# Nanobody substitutions against a DUF5395 family protein

The site on this DUF5395 family protein from Rhodospirillales posed a mixed chemical problem. A binder had to cover small and hydrophobic strand residues while accommodating both acidic and basic side chains nearby, along with the polar face of a helix. Every structure and outcome here came from computational prediction, and none from an experiment.

Target sequence: MKSDIDMIISHDGEKWIARNDSIAVEGRSFPELDANLVESLRESGRYDGSRLTVFMGFDITTIPSWIHQYAPHYFNRYVHVDV

Starting nanobody (VHH): DVQLVESGGGLVQAGGSLRVSCAASGRTERIKLVGWFRQAPGKEREFVAAIIRVLGETYYADSVKGRFTISRDSAKNTVYLQMNSLKPEDTAVYYCAAALNVFFDTLDKERGYKYWGQGTQVTVSS

Folding the sequences together gives this model.
Amino acid sequence: MKSDIDMIISHDGEKWIARNDSIAVEGRSFPELDANLVESLRESGRYDGSRLTVFMGFDITTIPSWIHQYAPHYFNRYVHVDV
Amino acid sequence: DVQLVESGGGLVQAGGSLRVSCAASGRTERIKLVGWFRQAPGKEREFVAAIIRVLGETYYADSVKGRFTISRDSAKNTVYLQMNSLKPEDTAVYYCAAALNVFFDTLDKERGYKYWGQGTQVTVSS
Repeated sequence: MKSDIDMIISHDGEKWIARNDSIAVEGRSFPELDANLVESLRESGRYDGSRLTVFMGFDITTIPSWIHQYAPHYFNRYVHVDV
Repeated sequence: DVQLVESGGGLVQAGGSLRVSCAASGRTERIKLVGWFRQAPGKEREFVAAIIRVLGETYYADSVKGRFTISRDSAKNTVYLQMNSLKPEDTAVYYCAAALNVFFDTLDKERGYKYWGQGTQVTVSS
């Protein structure tokens, strides 16, 4: 699947963080993270009514050992947004 | 829904130091980015420094790098700008600004910020 926006996702112990060279967003859960991403993209005015696919990939070097049992796929995700 | 109030401006001699503060109130949990801008008489408002709340990353205009330090006290909802080695060219009204999202290509631009304080005057004499 092709994505329109690629991001790196990580967890700082309290929150999920998704970022790339253009944007950073945070959330305490994936639903909150995704909602904040959509809000940020809409507010920016840079995506004129677009349907976007966002890929959130994990940097495997940032995965703490306690999380491995929950995330054998490194929390890689596709998020579909209407901006 | 967010209010910003600057304080700590004043008159200082060249080579001196001054700390200005930006106190946030209202729905402060929504603030993700805080920046300082300044405007000298007859000039456009220019970027000085910014701090990203969650990441703790800081950014500075070239003209102040190494002399100014931006920091945050989360317990007080306050962002500080420590200004050292002040020059007459630093004379300006200093504005605090806040954004509810983080876009790296506009963190040094006025349009990247939604809420603005009233400004505090900093005057550096020779």

Residues are numbered sequentially along each chain, without an antibody numbering scheme. Substitutions were all in the binder, and each variant was compared with the working design, the best one up to that point.

## K32N

K32N was predicted to loosen the binder's hold greatly. Lys32, in CDR1, had formed a salt bridge with Glu26 on a target strand, and with asparagine there the complex could not be modelled confidently. The shorter, neutral side chain probably lacked the reach and charge to engage the glutamate.

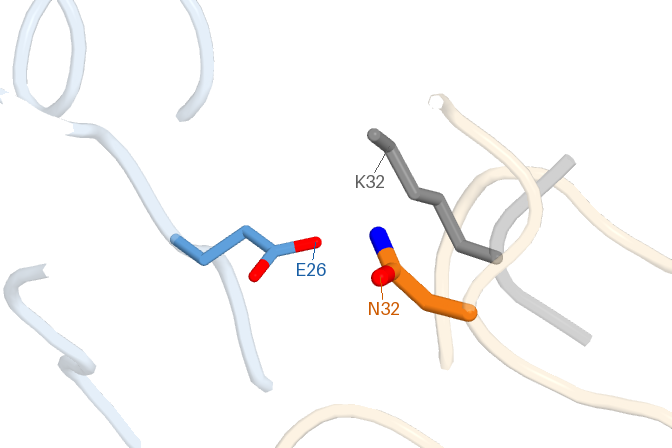
K32N beside target Glu26, with the old side chain in gray, the new one in orange and target residues in blue. Dashes in these pictures mark polar contacts in a single prediction; a bond that most other predictions lack is treated as absent in the text.

## K32A and D105Q

Against the working design, K32A with D105Q lost heavily on predicted binding. The pair removed the charges behind two salt bridges, Lys32 to target Glu26 and CDR3's Asp105 to target Arg46. No reliable pose emerged, and the cost of D105Q alone remained unknown.

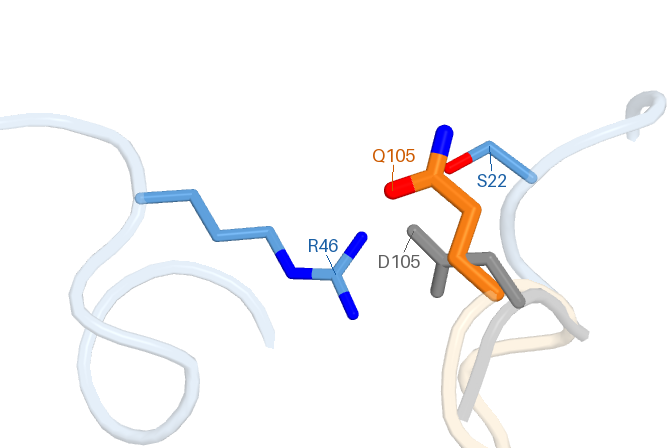
D105Q, overlaid on the earlier pose, with target Ser22 and Arg46.

## A99G

A99G was computed to be favorable for binding and entered the working design. Neither alanine nor glycine at this CDR3 position touched the target consistently, so contacts did not explain the gain. Glycine's backbone freedom may have helped the loop settle.

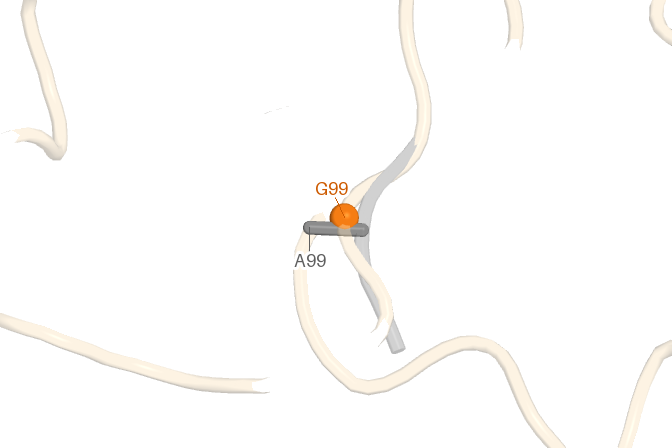
A99G, with no target residue close enough to be drawn.

## F103A and F104L

Combining F103A and F104L made the predicted hold much looser and left the pose uncertain. In CDR3, Phe103 had rested against target Ile23, Ser40, Ser44 and Arg46. Phe104 had covered target Arg19 and the stretch from Asp21 to Ala24, with a hydrogen bond between its backbone and that of Ser22. Losing both rings probably removed too much packing surface, though their shares could not be separated.

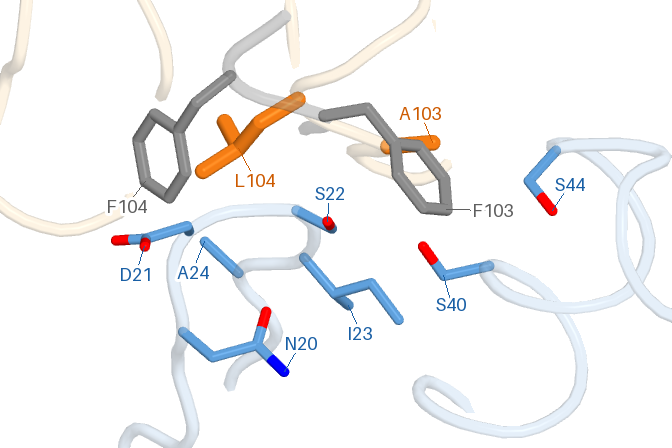
F103A and F104L with target Asn20 through Ala24, Ser40 and Ser44.

## F104V

F104V fell far behind the working design in modelled binding, with no dependable pose. Valine kept the hydrophobic character and, in principle, the backbone groups that bonded to target Ser22. The loss therefore suggested that this patch needed the size or flat shape of the ring.

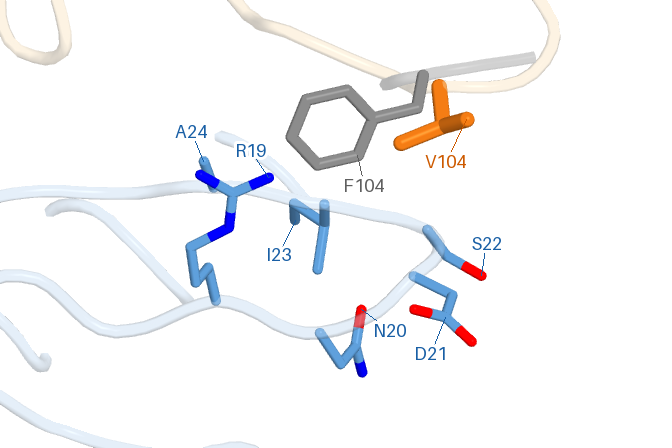
F104V, overlaid on the earlier pose, with target Arg19 through Ala24.

## V102F and F104L

V102F with F104L was predicted to be strongly unfavorable, and no confident placement was found. Val102, in CDR3, had packed against target Ala24 and shared a backbone hydrogen bond with it. A ring added there evidently did not replace the one removed at 104, although either substitution could have done the damage.

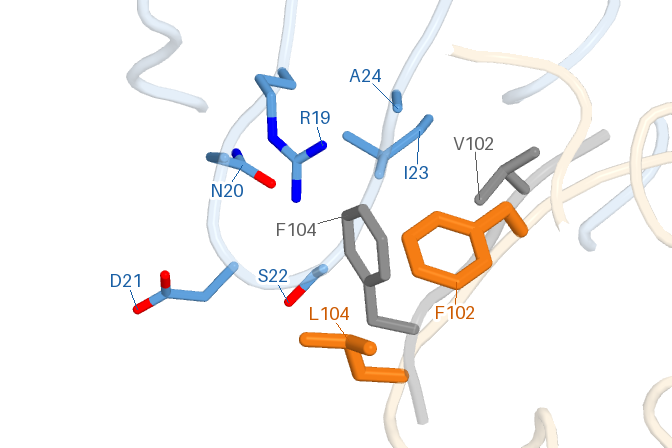
V102F and F104L with target Arg19 through Ala24.

## N101H

N101H tightened the modelled hold considerably and was carried forward. Asn101, in CDR3, had touched Ser40 and hydrogen bonded to Glu43 on the target helix. Histidine lay against Glu39, Ser40 and Glu43 and hydrogen bonded to Ser40, while binder Phe103 traded contact with Arg46 for contact with Glu43. The imidazole ring probably suited this polar surface by covering more of it while still offering a hydrogen bond.

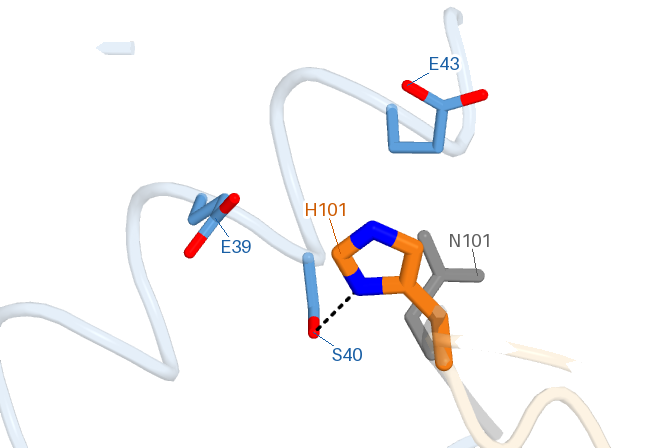
N101H with target Glu39, Ser40 and Glu43.

## K32R

K32R roughly tied with the working design on predicted binding, and lysine was retained. Arginine lay against target Glu26 without reproducing the salt bridge. Together with the asparagine result, this suggested that a long, positive side chain mattered more than one exact pairing.

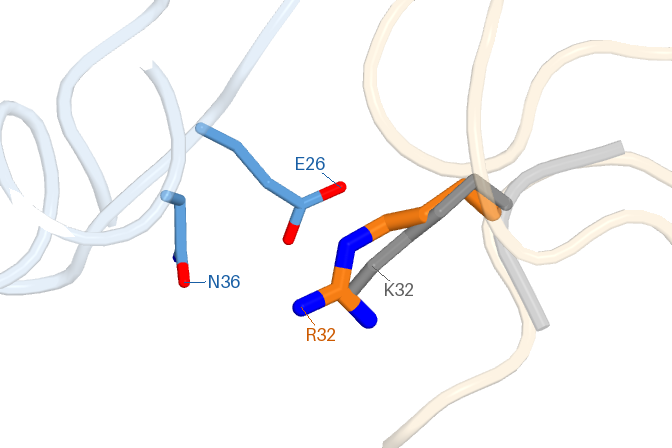
K32R with target Glu26 and Asn36.

## F104Q

F104Q was highly unfavorable for computed binding, and the binder could no longer be placed with confidence. Glutamine was longer than valine but flexible and polar, and probably a poor substitute for a ring spread across target Arg19 and Asp21 through Ala24.

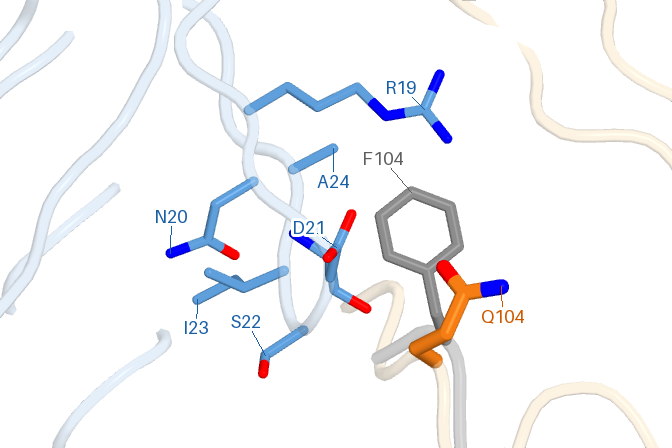
F104Q, overlaid on the earlier pose, with target Arg19 through Ala24.

## R53H and V102I

Together, R53H and V102I gave a tighter predicted hold, and both joined the working design. Arg53, in CDR2, had formed a salt bridge with target Glu26, whereas His53 made no lasting contact. Ile102 kept valine's packing and backbone hydrogen bond with target Ala24. Its extra carbon may have improved the fit, but the contacts showed no clear source for the gain, and neither substitution was tested alone.

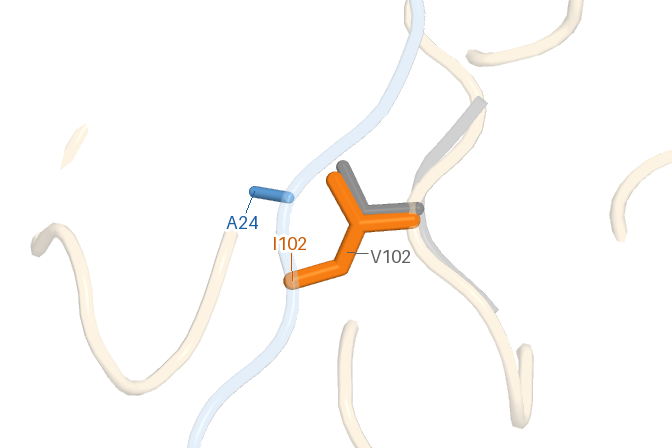
V102I with target Ala24.

## F104V with His53, His101 and Ile102

Against the updated working design, F104V lost by a wide margin in predicted binding. Phe104 had still covered target Arg19, Ser22, Ile23 and Ala24, and valine again gave no trustworthy pose. The gains elsewhere had not made the ring dispensable.

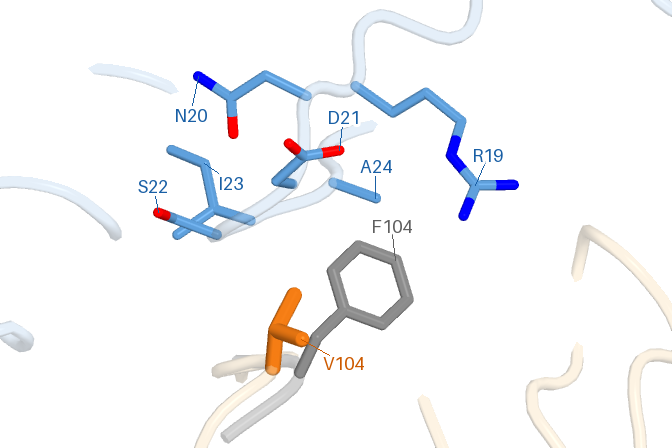
F104V, overlaid on the preceding design's pose, with target Arg19 through Ala24.

## L55Y

L55Y was unfavorable for modelled binding. Leu55, in CDR2, had packed against target Ile17, and tyrosine kept that contact while also reaching Arg19. The added contact did not explain the loss, but a polar hydroxyl may have been poorly accommodated there.

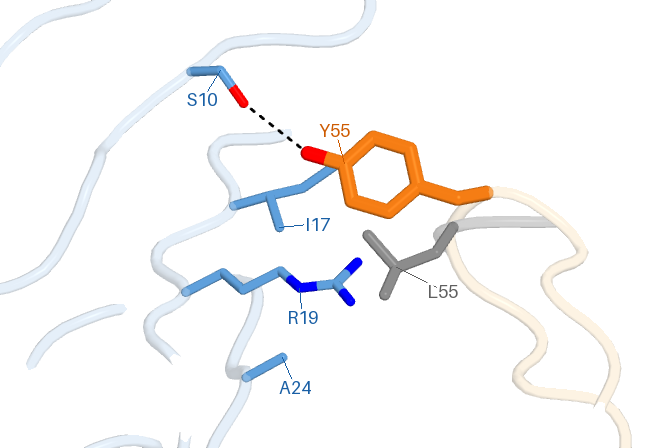
L55Y with target Ser10, Ile17, Arg19 and Ala24.

## L55E

L55E left the predicted hold far looser. Glutamate made no stable contact with the target and the pose shifted, separating binder Val54 from target Glu26 and binder Phe104 from target Arg19. A carboxylate was probably a poor partner for hydrophobic Ile17, even with an arginine nearby.

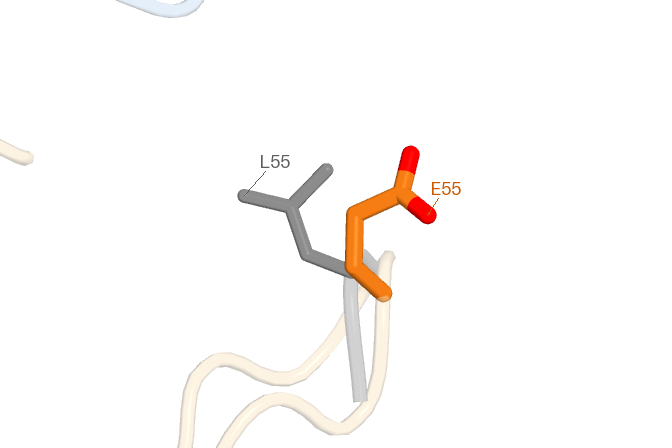
L55E, with the old binder overlaid on the new pose and no target residue close enough to be drawn.

## F103K and F104N

F103K with F104N ranked far below the working design in computed binding and yielded no reliable pose. Phe103 had bridged target Ile23 and the helix residues Ser40, Glu43 and Ser44, while Phe104 covered the adjoining strand and loop. Two polar replacements presumably dismantled this packing, though neither could be blamed individually.

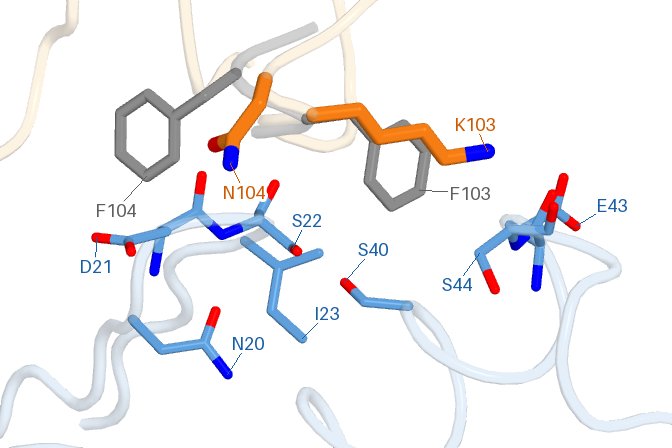
F103K and F104N, overlaid on the earlier pose, with target Asn20 through Ile23, Ser40, Glu43 and Ser44.

## H101S and F103K

H101S with F103K was predicted to be very unfavorable. Ser101 hydrogen bonded to target Glu43 and Lys103 formed a salt bridge with it, but the packing of both original rings was gone. Polar bonds to one glutamate apparently could not repay the lost coverage of the helix and Ile23.

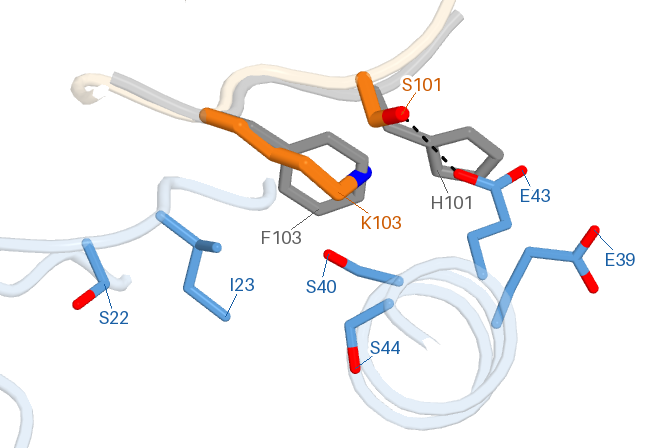
H101S and F103K with target Ser22, Ile23, Glu39, Ser40, Glu43 and Ser44.

## L55F

L55F made the modelled hold neither clearly tighter nor looser, so leucine stayed. Phenylalanine touched target Arg19 and Ala24 as well as Ile17, without evident benefit. Its tolerance pointed to the hydroxyl, more than the ring, as tyrosine's likely drawback.

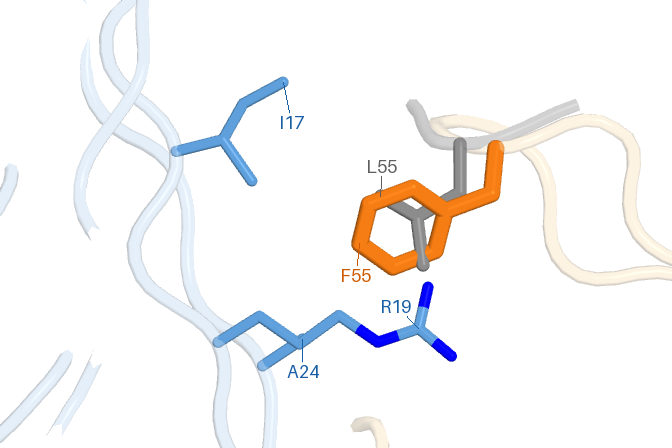
L55F with target Ile17, Arg19 and Ala24.

## F103M

F103M came out about level with the working design on predicted binding and was not adopted. Methionine kept the contacts with target Ser40, Glu43 and Ser44 but not Ile23, and binder Leu55 lost touch with target Ile17. A sizeable nonpolar side chain seemed sufficient at 103, aromatic or not.

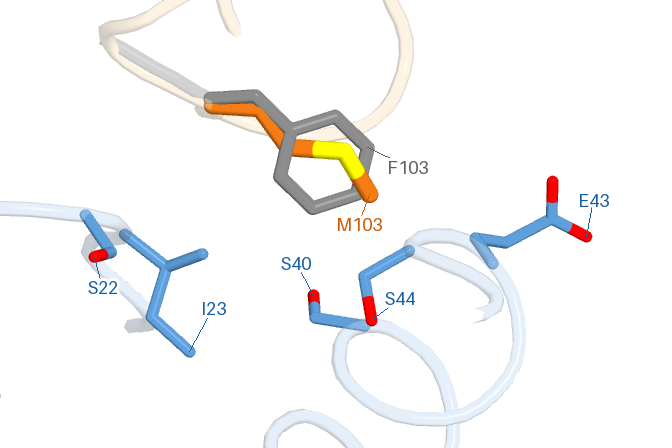
F103M with target Ser22, Ile23, Ser40, Glu43 and Ser44.

## H101E and I102S

H101E with I102S was computed to be unfavorable for binding. Glu101 touched target Ser40, Glu43 and Ser44 but lacked histidine's hydrogen bond. Ser102 hydrogen bonded to Ser40 and the Ala24 backbone, giving up isoleucine's packing and backbone pairing with Ala24. Binder Arg30 gained salt bridges to target Glu39 and Glu43, while Phe103 lost contact with Ser40 and Glu43. Reduced packing, or an acid placed beside an acidic helix, may have outweighed the new polar bonds.

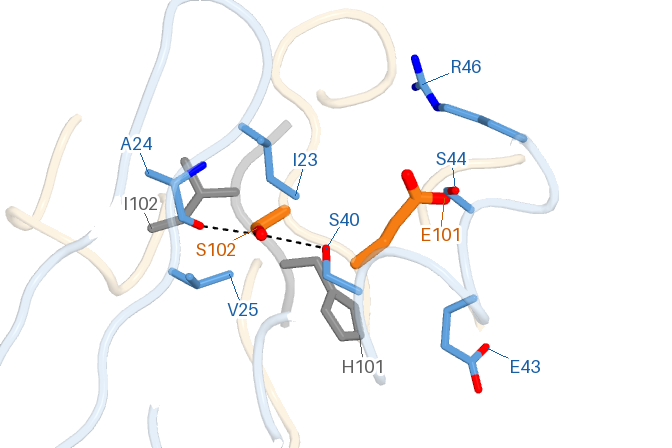
H101E and I102S with target Ile23 through Val25, Ser40, Glu43, Ser44 and Arg46.

## The resulting design

The best design carried R53H, A99G, N101H and V102I. It had a confidently modelled interface and was predicted to bind far better than the starting nanobody.

Final sequence: DVQLVESGGGLVQAGGSLRVSCAASGRTERIKLVGWFRQAPGKEREFVAAIIHVLGETYYADSVKGRFTISRDSAKNTVYLQMNSLKPEDTAVYYCAAGLHIFFDTLDKERGYKYWGQGTQVTVSS

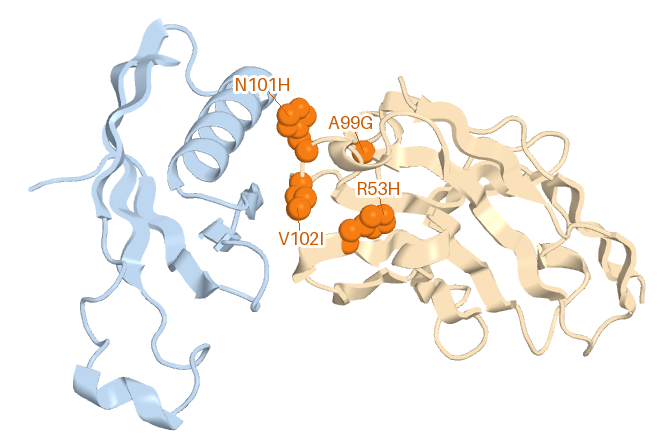
The whole final complex, with the target in pale blue, the binder in pale orange and side chains that differ from the start as orange spheres.

## What the target wanted from a binder

The predictions favored an interface centered on binder positions 101 to 104. Histidine at 101 suited the target helix at Glu39, Ser40 and Glu43. Valine or isoleucine at 102 packed on target Ala24 and paired with its backbone, and position 103 accepted phenylalanine or methionine against the helix. Phenylalanine at 104, over target Arg19 and Ser22 through Ala24, was retained in every variant that held its ground.

Around this core, the models favored lysine or arginine at 32 facing target Glu26, leucine or phenylalanine at 55 against target Ile17, and glycine over alanine at 99. Binder Val54 packed on target Ile17 and Glu26, and binder Glu57 and Asp105 formed salt bridges with target Arg19 and Arg46, but none of the three was tested alone.

The predictions argued against smaller or polar residues at 104, short neutral ones at 32, and tyrosine or glutamate at 55. They also disfavored trading the packing at 101 to 103 for extra hydrogen bonds and salt bridges.